The target is a recombinase family protein from Clostridium, possibly a single domain of it.

Target sequence: MALIGYARVSKKDQNLDRQVDQLKEYGIPKRNMYVEKYSGTSKDRPMLKKMLEELESNDIVVVVDITRISRSSKDLLGLVDEIKEKGASIKSLKGI

Starting nanobody (VHH), numbered sequentially along the chain: EVQLVESGGGLVQAGGSLRLSCVASGITKSSPAMAWYRQPPGNERDWVATILLLGTYYADSVKGRFTVSRDNAKNTLYLQMNSLEPEDTATYYCWDFYHEIWGQGTLVTVSS

All structures and binding effects described here are computed predictions rather than measurements.

## Trial 1: T50L/F97R

With T50L/F97R, predicted binding is much weaker than for the starting design. In the binder, T50 of CDR2 and F97 of CDR3 both rest against target M1, and F97 also reaches target L3 and G27. The variant cannot be placed reliably on the target. A charged arginine may suit this nonpolar patch poorly, but the two mutations' effects cannot be separated.

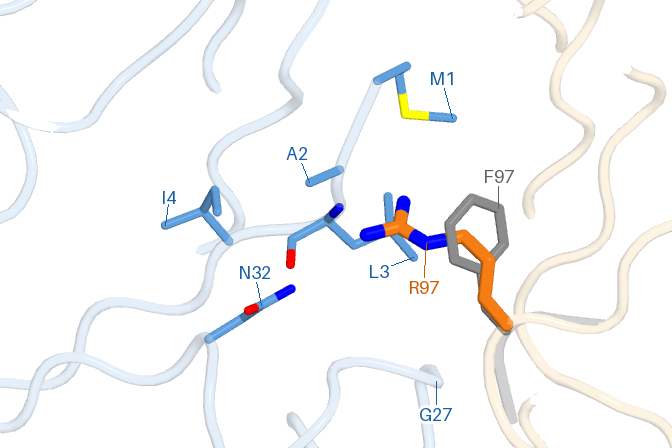
F97R near target M1, L3 and G27, with the variant laid onto the earlier pose, the old side chain gray, the new one orange and target residues blue. Throughout, dashed lines are the polar contacts of just the one model drawn; the text counts only contacts that most of the models share.

## Trial 2: T50I

T50I is predicted to destabilize the complex severely, and the starting design remains the incumbent. Isoleucine keeps threonine's branched shape but is larger and has no hydroxyl. The modelled binding mode becomes uncertain, which suggests that the space beside target M1 favors a small or partly polar side chain.

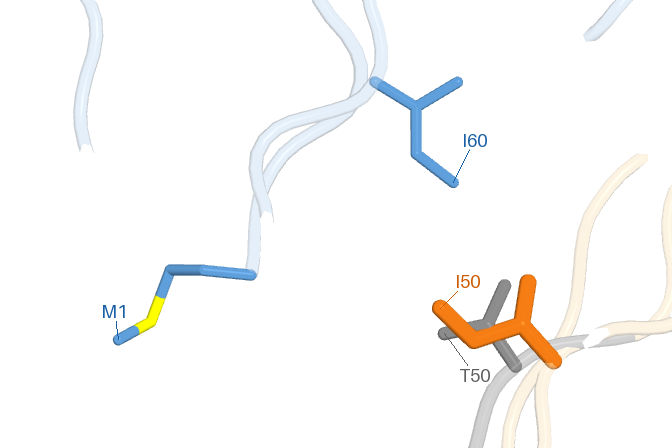
T50I beside target M1 and I60.

## Trial 3: Y98L

Y98L, in CDR3, gives stronger predicted binding and becomes the incumbent. Leucine lies against target E25 and G27, just as tyrosine does. It may fit this end of the target helix more comfortably than a flat ring, although the unchanged contacts do not explain the gain.

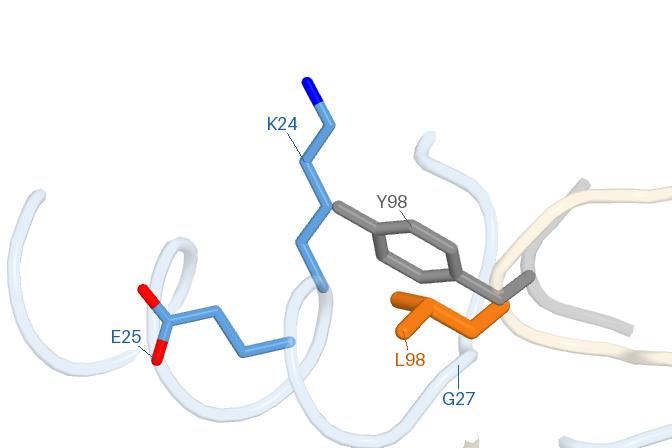
Y98L with target K24, E25 and G27.

## Trial 4: L53S

L53S is predicted to stabilize the complex and is carried forward along with Y98L. The incumbent's CDR2 leucine makes a nonpolar contact with target Y26, whereas serine hydrogen-bonds to that tyrosine through both its side chain and its backbone. A small residue probably gives the loop better access to the tyrosine hydroxyl.

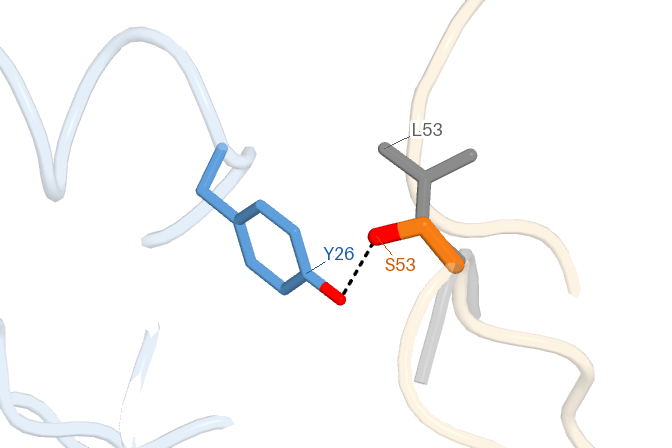
L53S next to target Y26.

## Trial 5: L52V

Predicted binding is far weaker with L52V, so the incumbent stands. Binder L52, in CDR2, spans target L3, Y26 and I60, while the shorter valine reaches only Y26. The serine side chain at binder position 53 and the backbone of binder L54 also lose their hydrogen bonds to Y26. New contacts, including binder Y57 against target S89, apparently fail to compensate for the looser fit.

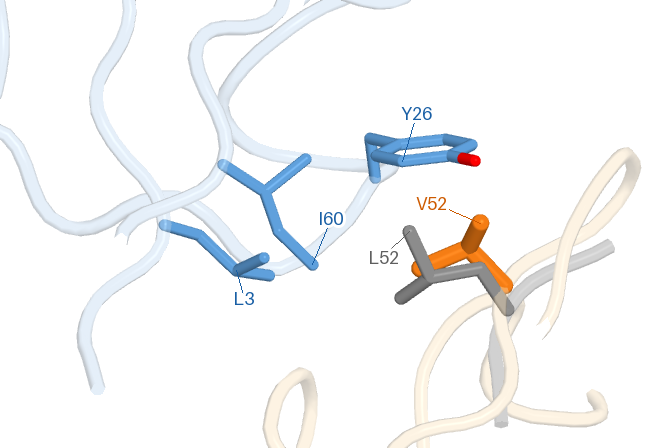
L52V among target L3, Y26 and I60.

## Trial 6: L52F

L52F is predicted to destabilize the complex greatly and is not kept. Leucine's contacts with target L3, Y26 and I60 give way to a model with no dependable placement. The rigid phenyl ring may be too bulky for this hydrophobic site.

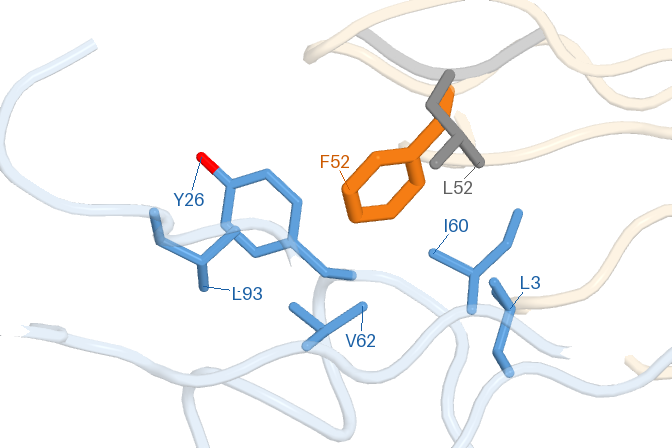
L52F with target L3, Y26, I60, V62 and L93.

## Trial 7: L52V/G55D

L52V/G55D yields stronger predicted binding and becomes the incumbent, retaining Y98L and L53S. Binder G55, in CDR2, has no persistent target contact, but aspartate forms a salt bridge with target K91. V52 now touches target Y26 and K91, giving up leucine's contacts with L3 and I60.

The surrounding interface shifts too. Binder P32 gains contact with target E25, binder T50 with target I60, and binder Y57 with target S89, while binder S53 and L54 lose their hydrogen bonds to Y26. Since L52V alone does poorly on the same incumbent, G55D makes the difference, probably through its charge pair. Whether it needs the valine is untested.

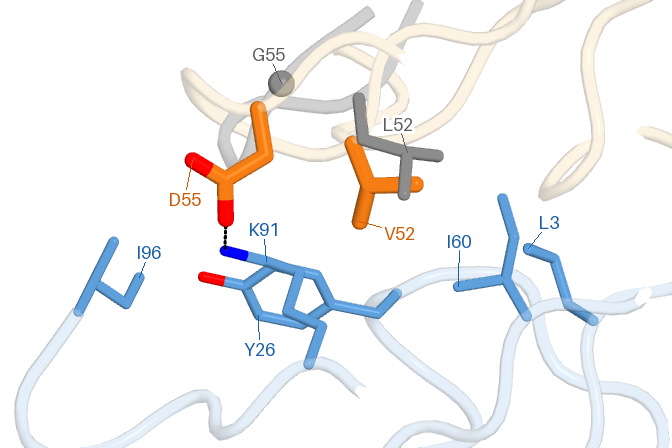
L52V/G55D with target L3, Y26, I60, K91 and I96.

## Trial 8: P32S

Predicted binding is weaker with P32S, and the mutation is dropped. The CDR1 proline sits against target E25 and Y26, whereas serine keeps only Y26. Binder V52 also loses touch with Y26, though D55 nestles against target K91. Proline's ring probably provides useful nonpolar surface and holds the loop in shape.

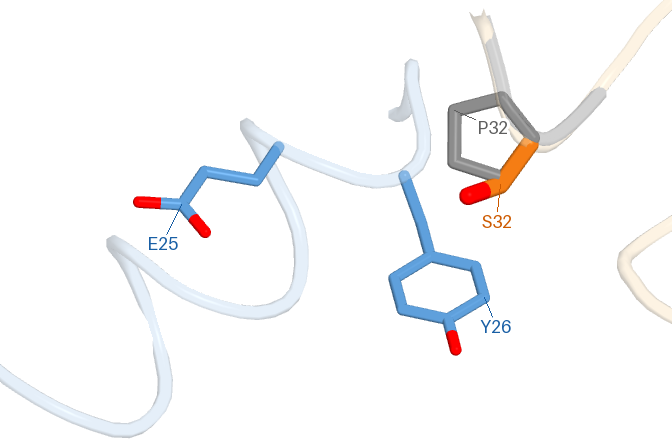
P32S beside target E25 and Y26.

## Trial 9: Y57W/F97Q

Y57W/F97Q is predicted to destabilize the complex substantially, leaving the incumbent in place. In CDR2, tryptophan retains tyrosine's contact with target I60 but loses S89. In CDR3, glutamine abandons phenylalanine's contacts with target M1 and L3, instead hydrogen-bonding to the G27 backbone and touching P29.

Despite some new contacts elsewhere, the salt bridge from binder K29 to target E25 disappears, as does the hydrogen bond from framework Y37 to the target M1 backbone. Poorer coverage of the nonpolar patch is a plausible cause, but neither mutation is tested alone.

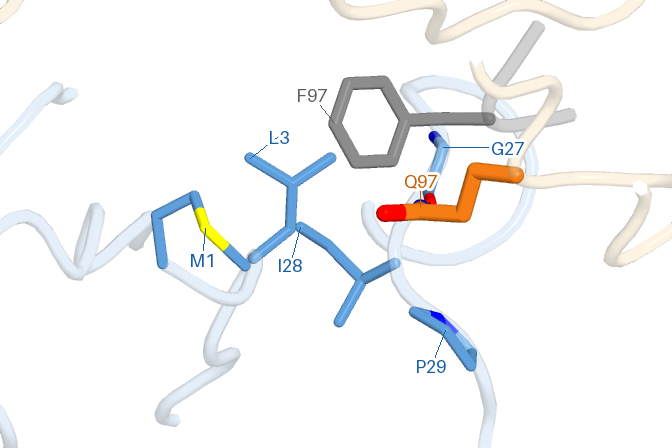
F97Q with target M1, L3, G27, I28 and P29.

## Trial 10: Y57I

Y57I makes predicted binding much weaker and is set aside. The binder's tyrosine lies across I60 and S89 on the target's strands, and with isoleucine the complex has no well-defined arrangement. A shorter, branched side chain probably cannot cover the same surface.

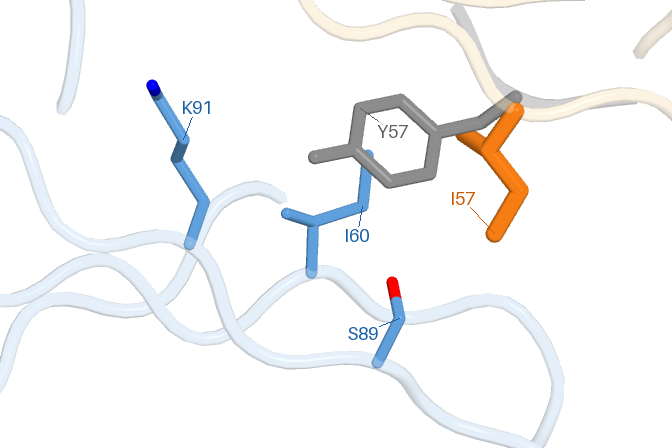
Y57I near target I60, S89 and K91.

## Trial 11: V52T

Predicted binding is about the same with V52T, so the incumbent keeps valine. Threonine is similar in size, trades contact with target K91 for L3, and adds a hydrogen bond to target Y26. Other contacts rearrange, and the salt bridge between binder K29 and target E25 is lost. The gains and losses appear to cancel.

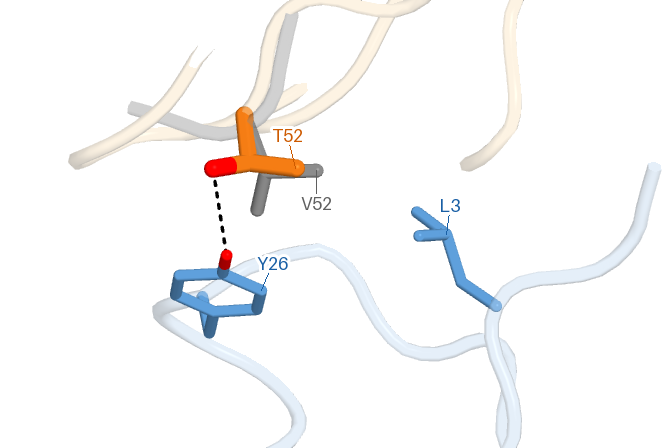
V52T with target L3 and Y26, with the old binder laid onto the new pose.

## Trial 12: L98F

L98F is predicted to destabilize the complex sharply and is not adopted. Leucine touches target E25 and G27, but phenylalanine finds no lasting partner. CDR2 contacts shift as well, with binder T50, V52 and Y57 losing target I60, K91 and S89, respectively. Both aromatic residues tried at position 98 fare worse than leucine, suggesting a preference for an aliphatic shape.

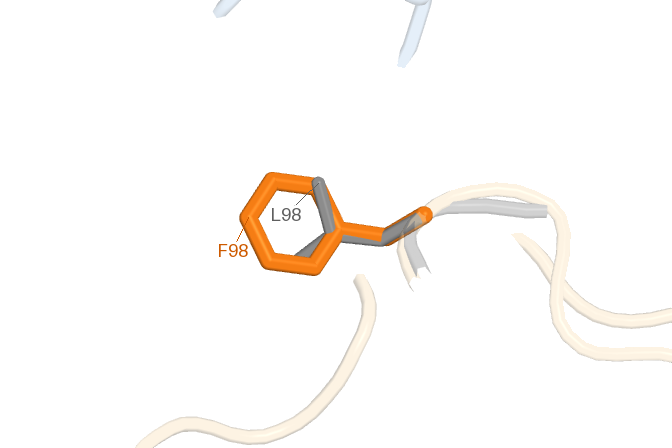
L98F, with the old binder laid onto the new pose and no target residue close enough to be drawn.

## Trial 13: S53G

S53G leaves predicted binding essentially unchanged, and serine stays. In this incumbent, binder S53 only grazes target Y26 and K91, and glycine grazes Y26 alone. Binder P32 loses its contact with target E25. With its earlier hydrogen bonds already gone, the serine side chain seems to contribute little.

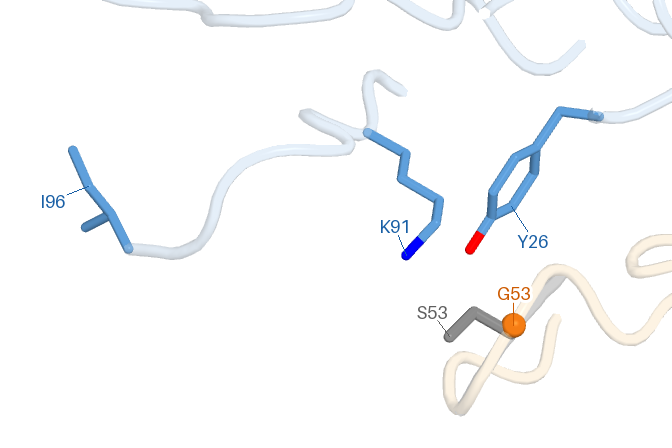
S53G near target Y26, K91 and I96.

## Trial 14: V52E

With V52E, predicted binding is far weaker, and the incumbent is retained. Valine fits against target Y26 and K91, while the glutamate variant cannot be positioned with confidence. Although the lysine is close, burying a charge beside target L3 and Y26 is probably costly.

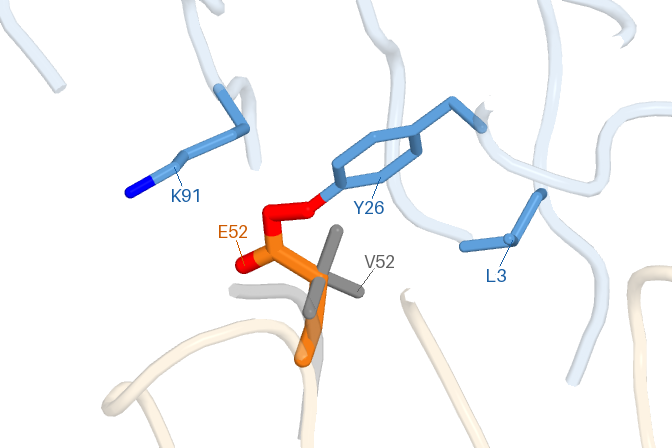
V52E with target L3, Y26 and K91.

## Trial 15: D55I

D55I is predicted to destabilize the complex considerably, so aspartate remains. Isoleucine still touches target K91 but cannot form the salt bridge. This supports the inference that the negative charge matters more here than simple contact.

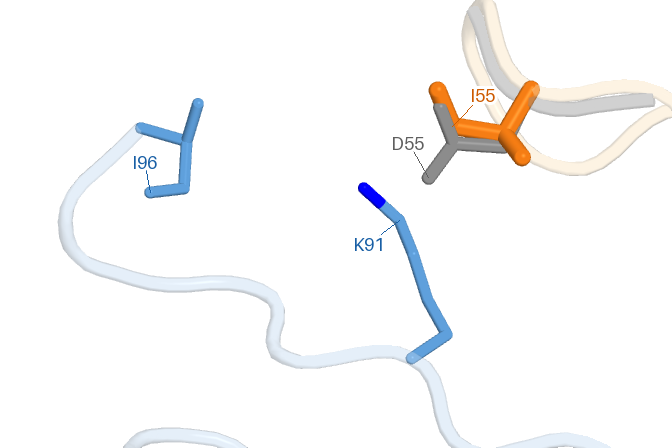
D55I beside target K91 and I96.

## Trial 16: E100L

Predicted binding is much weaker with E100L, which is not carried forward. The CDR3 glutamate forms a salt bridge with target R31, whereas leucine makes no consistent target contact. Binder L98 also loses target G27, suggesting that the charge pair helps hold CDR3 in place.

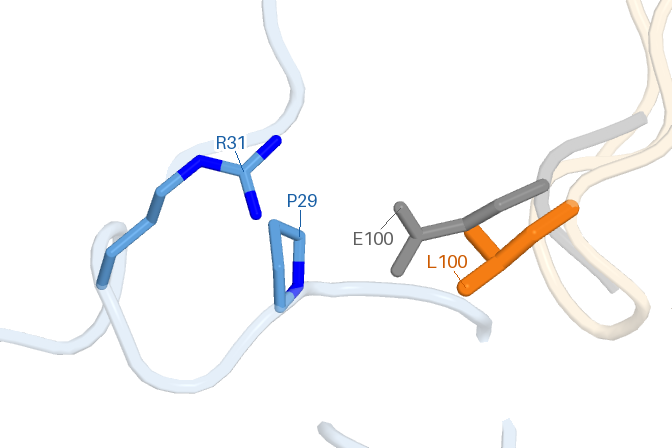
E100L near target P29 and R31.

## Resulting design

The best design comes from trial 7 and carries L52V/L53S/G55D/Y98L. Its modelled interface is confident, and predicted binding is much stronger than for the starting nanobody.

Final sequence: EVQLVESGGGLVQAGGSLRLSCVASGITKSSPAMAWYRQPPGNERDWVATIVSLDTYYADSVKGRFTVSRDNAKNTLYLQMNSLEPEDTATYYCWDFLHEIWGQGTLVTVSS

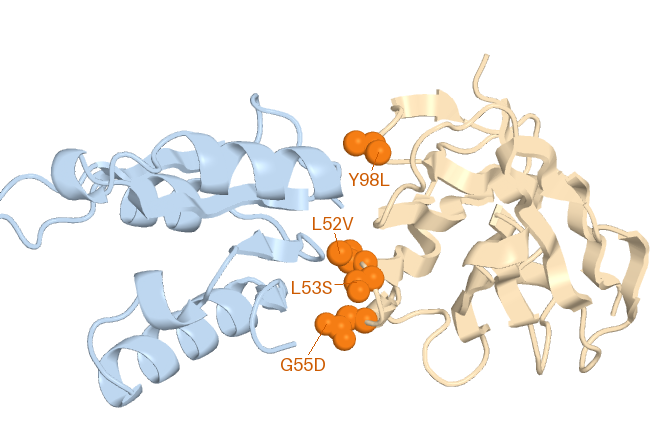
The whole final complex, with the target pale blue, the binder pale orange and side chains that differ from the start shown as orange spheres.

## What this target wants

The predictions favor nonpolar coverage of target M1, L3, Y26 and I60, bordered by complementary charges. Acidic residues at binder positions 55 and 100 pair with target K91 and R31, and replacing either with a hydrophobic residue carries a large predicted cost. Binder K29 pairs with target E25, while framework Y37 and W47 engage target M1, though these positions are never varied.

Within the patch, the models favor threonine at binder position 50, proline at 32, tyrosine at 57 and leucine at 98. Phenylalanine at 97 covers target M1, L3 and G27, but its replacements are tested only alongside other mutations. With D55 present, position 52 accepts valine or threonine, and 53 accepts serine or glycine. Without D55, position 52 does better with leucine than valine.

The predictions argue against extra hydrophobic bulk at binder position 50, phenylalanine or glutamate at 52, isoleucine at 57 and aromatic rings at 98.